Designing a minibinder against a bacterial HNH domain protein

The target is an HNH domain-containing protein from the bacterial candidate phyla, and this sequence may cover only one domain of it: MGTITENMIFSSETINTVWYKGHVARGYNPEYVRSDRYGSLMERKEYGNRKSKYGWEIDHIIPLSVGGLNTMSNIQPLQWENNAAKSDKTR

The site combines a helical face of the target with nearby loops and strands. The binder is a 70-residue miniprotein that meets it through its first and third helices.

Starting sequence: MSEEAARRVARSLLRDLGIEPADAAEFERRFDEQFRDFVERSGGRVTEEAYAAFLFDLLDRFLAELAASR

The predicted pose of the binder on its target:
Amino acid sequence: MGTITENMIFSSETINTVWYKGHVARGYNPEYVRSDRYGSLMERKEYGNRKSKYGWEIDHIIPLSVGGLNTMSNIQPLQWENNAAKSDKTR
Amino acid sequence: MSEEAARRVARSLLRDLGIEPADAAEFERRFDEQFRDFVERSGGRVTEEAYAAFLFDLLDRFLAELAASR
């Protein structure tokens, strides 16, 4: 069905920790709202929610399928539409 | 955040990243060596965000050493 990243289930601890890799967005409280590296807003509570414009997921910057490492420097929070577009490119 | 909570987060990350048990044990030893100094540098109060930064740095350095030793 998908890559290892598409099938991974992250604990709440990991999700909460990865949240802090999100960028602080001007005018928002960074405990609740941050932006991904493309500038798209994410709401902390909407992790994994593809029905929300502000839903977000954990992504490997360099995909595992093409040799990316499973390290904290290689993972990031991404708004779900941006994550979906990135996965499509790397196939 | 408490030391117990901090350790729970670290263990969860190691598990989610698929770190082998022997390597996870070594990481925890390094965590024990550095966590007290980190708490002192933070003034005795550790925010969730400060801890995330500490953990990211420690884990990335550990994993780089592991990759170099293979």

All structures here are modeled, and every effect on binding is an estimate that no experiment has tested. Each trial mutates the baseline, the best design so far, and is compared with it.

1. What does D16->N/E49->D do? Prediction: It is strongly damaging, and the complex cannot be modeled reliably. In the baseline, D16 on binder helix 1 rests against the target's F10 and hydrogen-bonds to its T14 and to the side chain and backbone of its S11. E49, on binder helix 3, lies against the target's Y20 and forms a salt bridge with its R34. Asparagine removes a charge and aspartate shortens the reach, so either could be responsible.

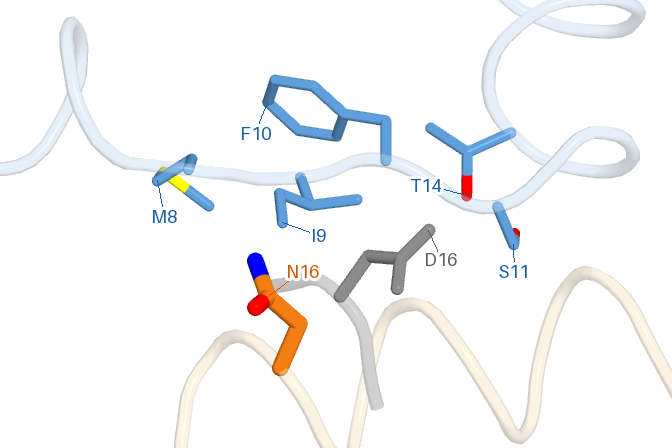
D16->N overlaid on the baseline pose near the target's F10, S11 and T14, with the old side chain gray, the new one orange and target residues blue. Throughout, dashed lines are the polar contacts of just the one model drawn; the description keeps to bonds found in a majority of the models.

2. How does the binder fare with D16->Y/E49->Y? Prediction: It ranks far lower, with no dependable pose. Both carboxylates become bulky, neutral rings. Tyrosine cannot form the salt bridge to the target's R34 and may not fit beside its S11 and T14, but the two effects are not separated.

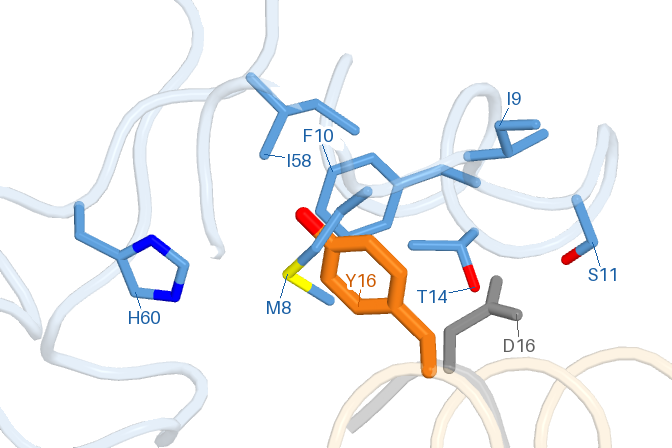
D16->Y overlaid on the baseline pose near the target's F10, S11 and T14.

3. What follows from D60->Y? Prediction: The effect is strongly negative, leaving the binder's placement uncertain. D60 on binder helix 3 sits against the target's M72 and S73 and hydrogen-bonds to their backbone. A small carboxylate suits exposed backbone NH groups, and a large ring probably cannot take its place.

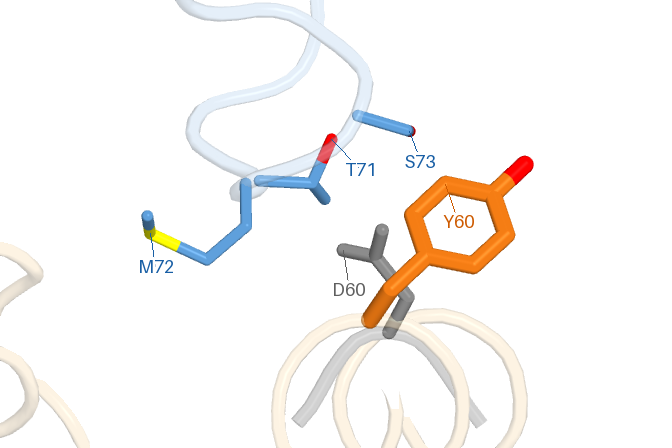
D60->Y overlaid on the baseline pose beside the target's T71, M72 and S73.

4. Does A10->M alter binding? Prediction: It is tolerated, with little change, and is not kept. Neither side chain at this position on binder helix 1 touches the target consistently. A hydrogen bond from the binder's S12 to the target's E13 disappears at no apparent cost.

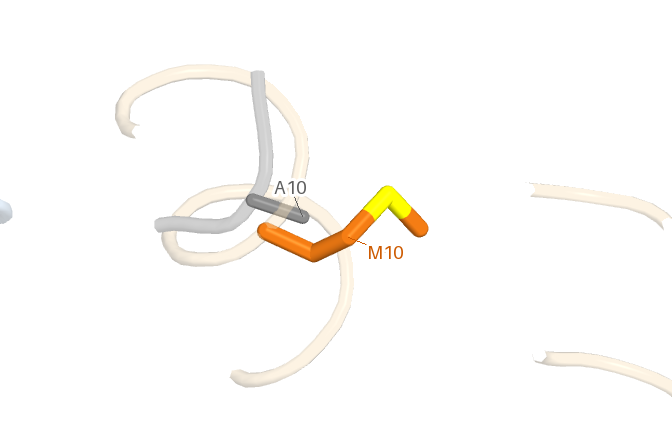
A10->M, with no target residue near enough to draw.

5. What about R36->P? Prediction: The variant ranks about level, and the baseline stays. This position on binder helix 2 has no lasting target contact before or after. Proline generally strains helices, so this result is no assurance about folding stability.

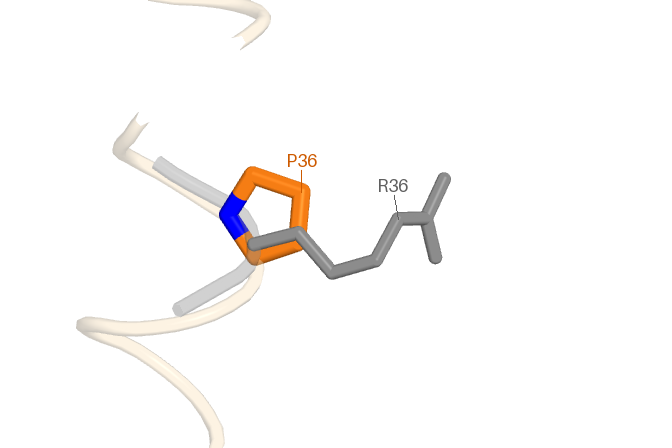
R36->P, with no target residue within drawing range.

6. What is the effect of D16->I/E48->D? Prediction: It is computed to be highly unfavorable, and no reliable complex emerges. Isoleucine cannot make the side-chain hydrogen bonds of the binder's D16. E48, on binder helix 3, packs against and hydrogen-bonds to the target's Y20 and pairs with its R44. Aspartate may fall short of those partners, though its share of the loss is unknown.

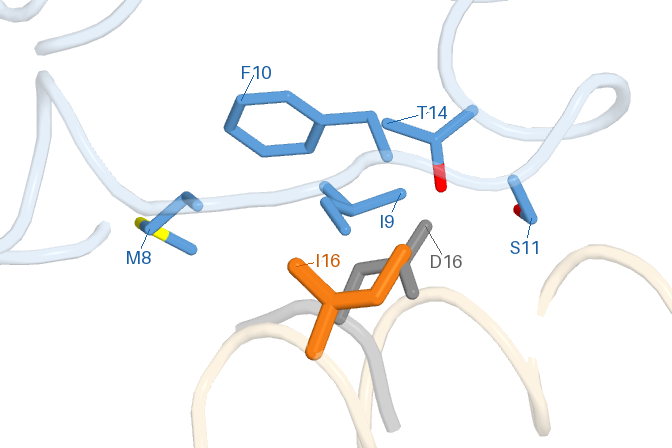
D16->I overlaid on the baseline pose near the target's F10, S11 and T14.

7. What happens with D16->E alone? Prediction: It impairs binding severely, with no trustworthy pose. The charge is preserved and the side chain is just one carbon longer. This suggests that the target's S11 and T14 need a carboxylate at the precise distance aspartate provides.

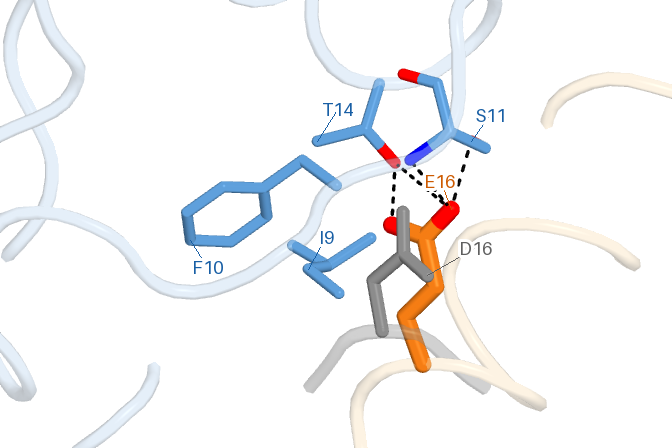
D16->E beside the target's I9, F10, S11 and T14.

8. And with E49->L alone? Prediction: This is very damaging, and the binding arrangement becomes uncertain. Leucine could in principle pack against the target's Y20, and it removes a negative charge near the target's E31. It cannot pair with the target's R34, however, and that salt bridge appears to matter more.

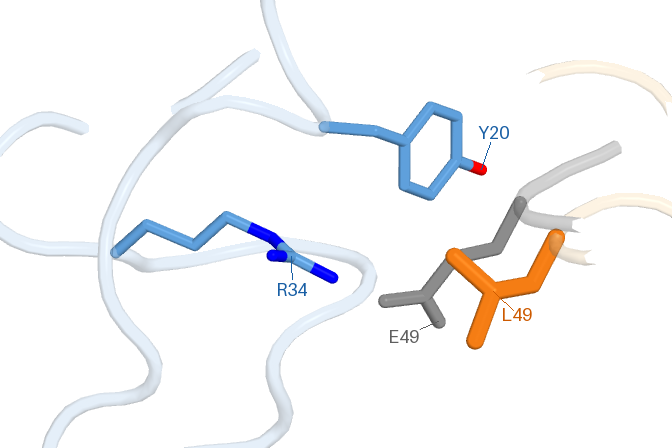
E49->L overlaid on the baseline pose near the target's Y20 and R34.

9. What does V9->I/F54->W bring? Prediction: It is advantageous and becomes the baseline. V9 on binder helix 1 touches the target's E13, while the longer isoleucine also reaches its T17. Position 54 on binder helix 3 makes no steady target contact, whichever ring it carries. The added packing is a plausible cause, but tryptophan could contribute within the binder.

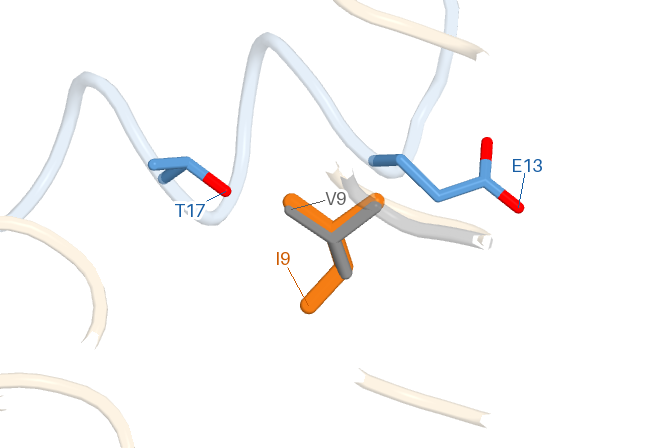
V9->I beside the target's E13 and T17.

10. Where does D16->W/E49->K rank? Prediction: It falls far below the baseline and has no convincing pose. Tryptophan puts a very large ring where aspartate bonded to the target's S11 and T14. Lysine turns the attraction to the target's R34 into a likely repulsion. Either mutation could be enough.

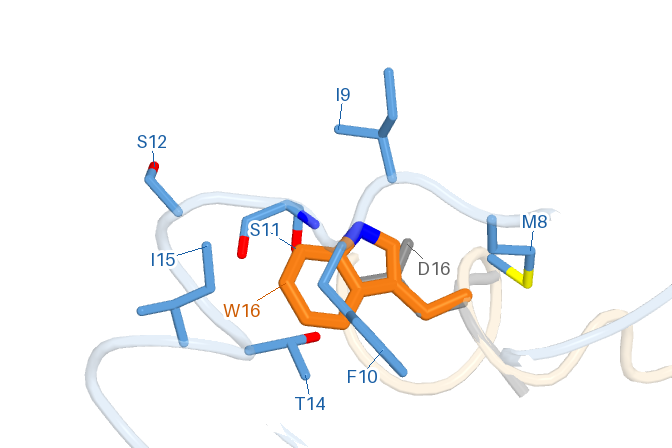
D16->W overlaid on the baseline pose near the target's F10, S11 and T14.

11. What comes of E48->R/F56->I? Prediction: The effect is sharply negative, and the complex is not modeled with confidence. Arginine replaces the partner of the target's R44 with a like charge. F56 on binder helix 3 lies across the target's T17, K21 and M72, a surface that isoleucine may cover less well.

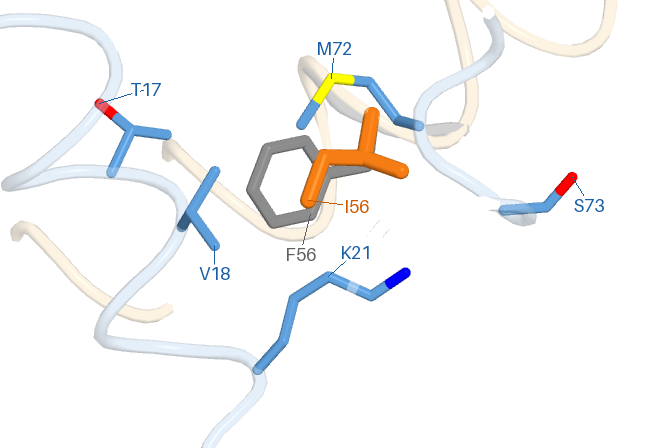
F56->I overlaid on the baseline pose near the target's T17, K21 and M72.

12. How does I9->A/D60->S affect binding? Prediction: It is strongly unfavorable, with no reliable placement. Alanine removes most of the side chain that met the target's E13 and T17. Serine is uncharged and shorter than the aspartate that bonded to the target's M72 backbone and S73. Both plausibly weaken the interface, in unknown proportions.

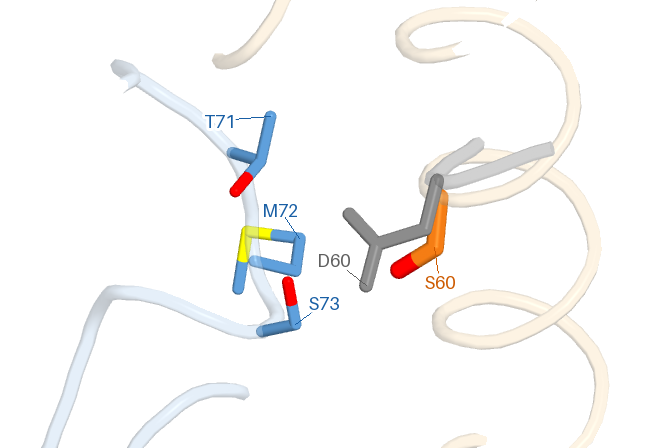
D60->S overlaid on the baseline pose beside the target's T71, M72 and S73.

13. What does L63->Q/A67->E change? Prediction: It improves binding, and both mutations are carried forward. Near the end of binder helix 3, Q63 keeps leucine's contact with the target's T71 and adds hydrogen bonds to the backbone of its N70 and M72. E67 reaches the target's L69, where alanine had no steady contact. A glutamine amide can both donate and accept hydrogen bonds, which suits an exposed loop, although neither mutation is tested alone.

Elsewhere, the binder's D16 gains a backbone hydrogen bond to the target's N70, its L17 meets the target's T71, and its F56 meets the target's Y20. The binder's D60 loses its bond to the target's M72 backbone.

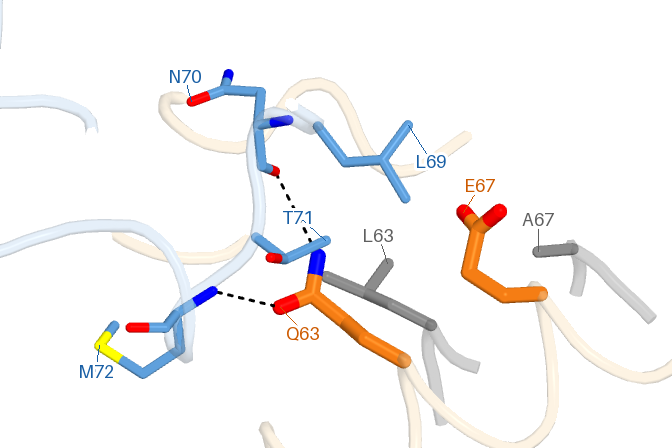
L63->Q/A67->E beside the target's L69, N70, T71 and M72.

14. Does L59->V make a difference? Prediction: It is tolerated, ranking about the same, and is not adopted. Leucine on binder helix 3 packs against the target's M72, whereas valine only grazes it. Close packing from this position seems to contribute little.

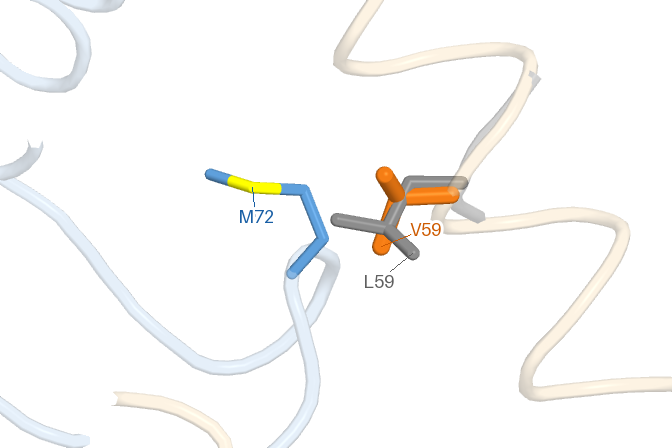
L59->V beside the target's M72.

15. What is the result of L13->F? Prediction: It is computed to be favorable and becomes the baseline. The ring on binder helix 1 retains leucine's contacts with the target's T14, T17 and M72 and extends to its V18. It probably fills this largely nonpolar patch more completely. The gain comes despite losing the hydrogen bond between the binder's S12 and the target's E13.

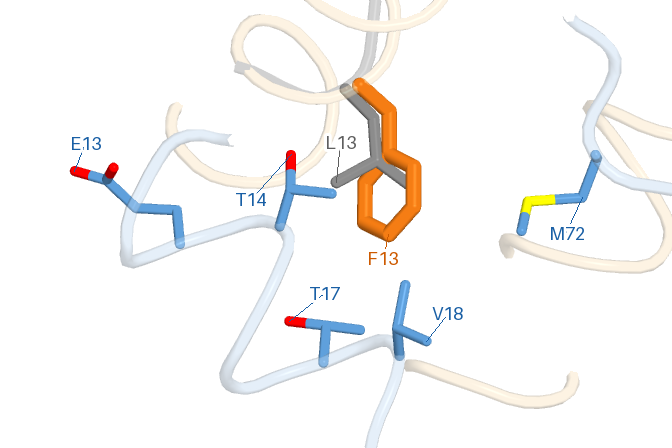
L13->F among the target's E13, T14, T17, V18 and M72.

16. How does L59->M compare? Prediction: The effect is roughly neutral, so leucine stays. Methionine packs against the target's M72 much as leucine does. Together with the valine result, this suggests that the position accepts nonpolar side chains of different shapes.

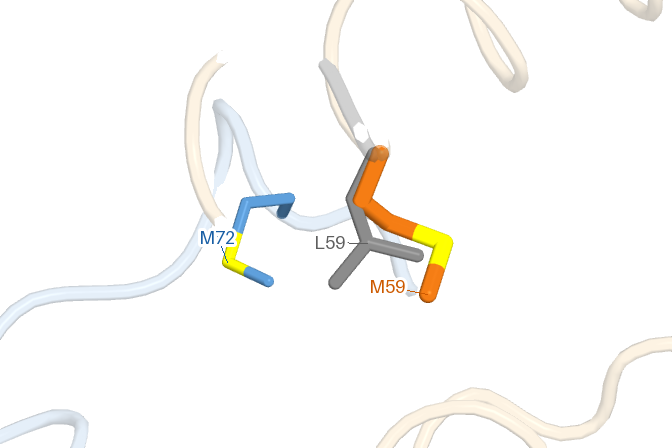
L59->M beside the target's M72.

17. What does L17->V do? Prediction: It greatly impairs binding. L17 on binder helix 1 lies against the target's N70, T71 and M72, with a backbone hydrogen bond to N70. Valine keeps only the packing against N70. The binder's F13 trades the target's T17 and V18 for T71, and its D16 gains packing on the target's S11 but loses the backbone bond to N70. Leucine's reach appears to help seat this whole stretch of helix.

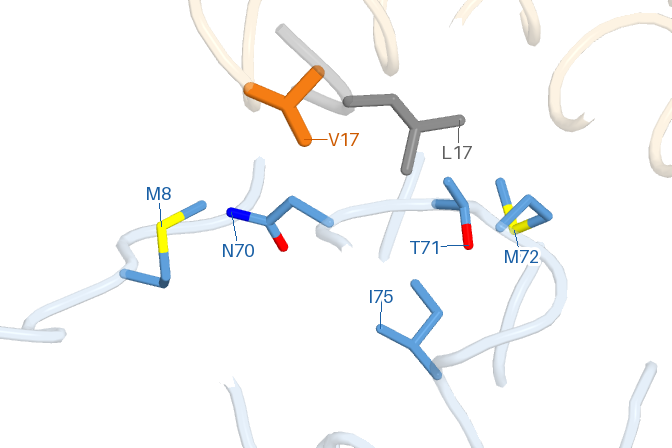
L17->V near the target's M8, N70, T71, M72 and I75.

18. How does E48->R/F56->I fare on the current baseline? Prediction: It again ranks far lower. This time a pose is available. The binder's R48 still touches the target's Y20, but the hydrogen bond to it and the salt bridge to the target's R44 are gone. The binder's I56 keeps the target's T17, K21 and M72 but misses Y20, and its I9 loses the target's T17. Charge reversal and reduced packing may both contribute.

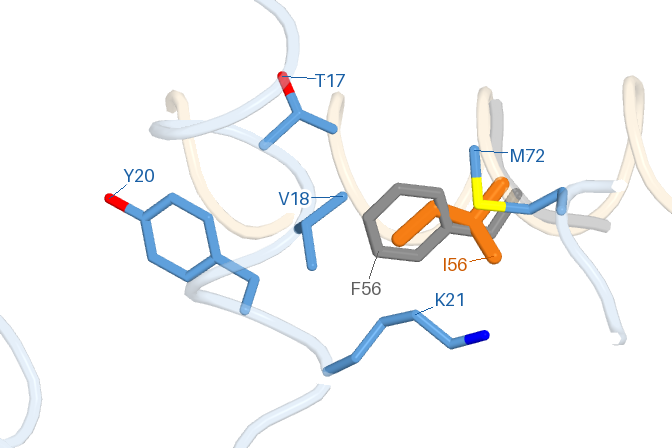
F56->I beside the target's T17, V18, Y20, K21 and M72.

19. What follows from F13->Y/A52->I? Prediction: It is highly damaging, and no dependable complex is found. Tyrosine adds a hydroxyl to the ring nestled among the target's T14, T17, V18 and M72. Isoleucine adds bulk on binder helix 3 where alanine already touches the target's Y20. A buried polar group or crowding could explain the loss, but neither is isolated.

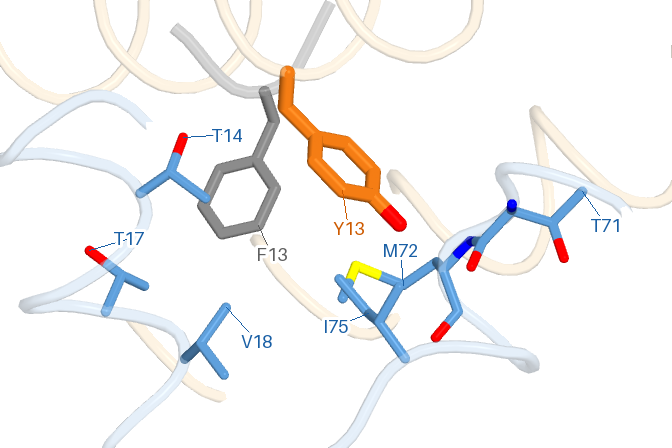
F13->Y overlaid on the baseline pose near the target's T14, T17, V18 and M72.

The best design is the one from trial 15, carrying V9->I/L13->F/F54->W/L63->Q/A67->E. It ranks far higher than the starting design, and its interface is predicted with confidence.

Final sequence: MSEEAARRIARSFLRDLGIEPADAAEFERRFDEQFRDFVERSGGRVTEEAYAAWLFDLLDRFQAELEASR

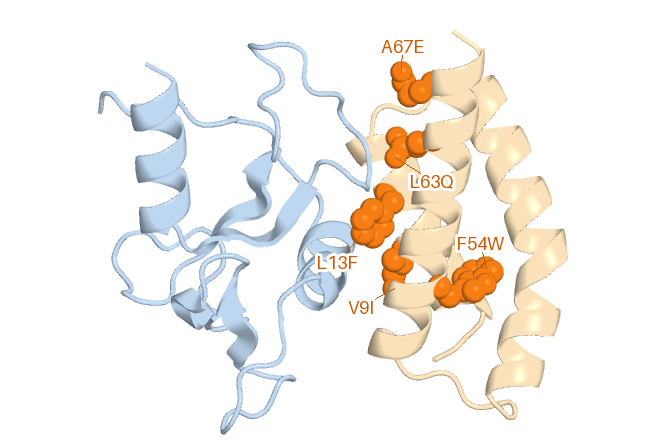
The whole final complex, with the target pale blue, the binder pale orange and side chains that differ from the start as orange spheres.

What does this target want from a binder? The predictions favor well-fitted nonpolar side chains across its helical face and M72. On the binder, that means phenylalanine at 13, reaching the target's V18, and leucine at 17, against the target's N70 to M72 loop. The binder's I9, A52 and F56 complete this surface, though they are varied only alongside other mutations.

Around that patch, the predictions favor accurately placed polar groups: binder D16 for the target's S11 and T14, binder E49 for its R34 and, less directly established, binder E48 for its Y20 and R44. Binder Q63 with E67 is favored along the target's L69 to M72 loop. Binder position 59 accepts several nonpolar residues, and the mutations at 10 and 36 make little difference.

The predictions argue against lengthening the binder's D16, removing the charge of E49 or shortening L17, and they counsel caution with charge reversal at 48 or added bulk at 52. Tyrosine at 60 is also disfavored in the starting design, although D60 is not among the final design's contacts.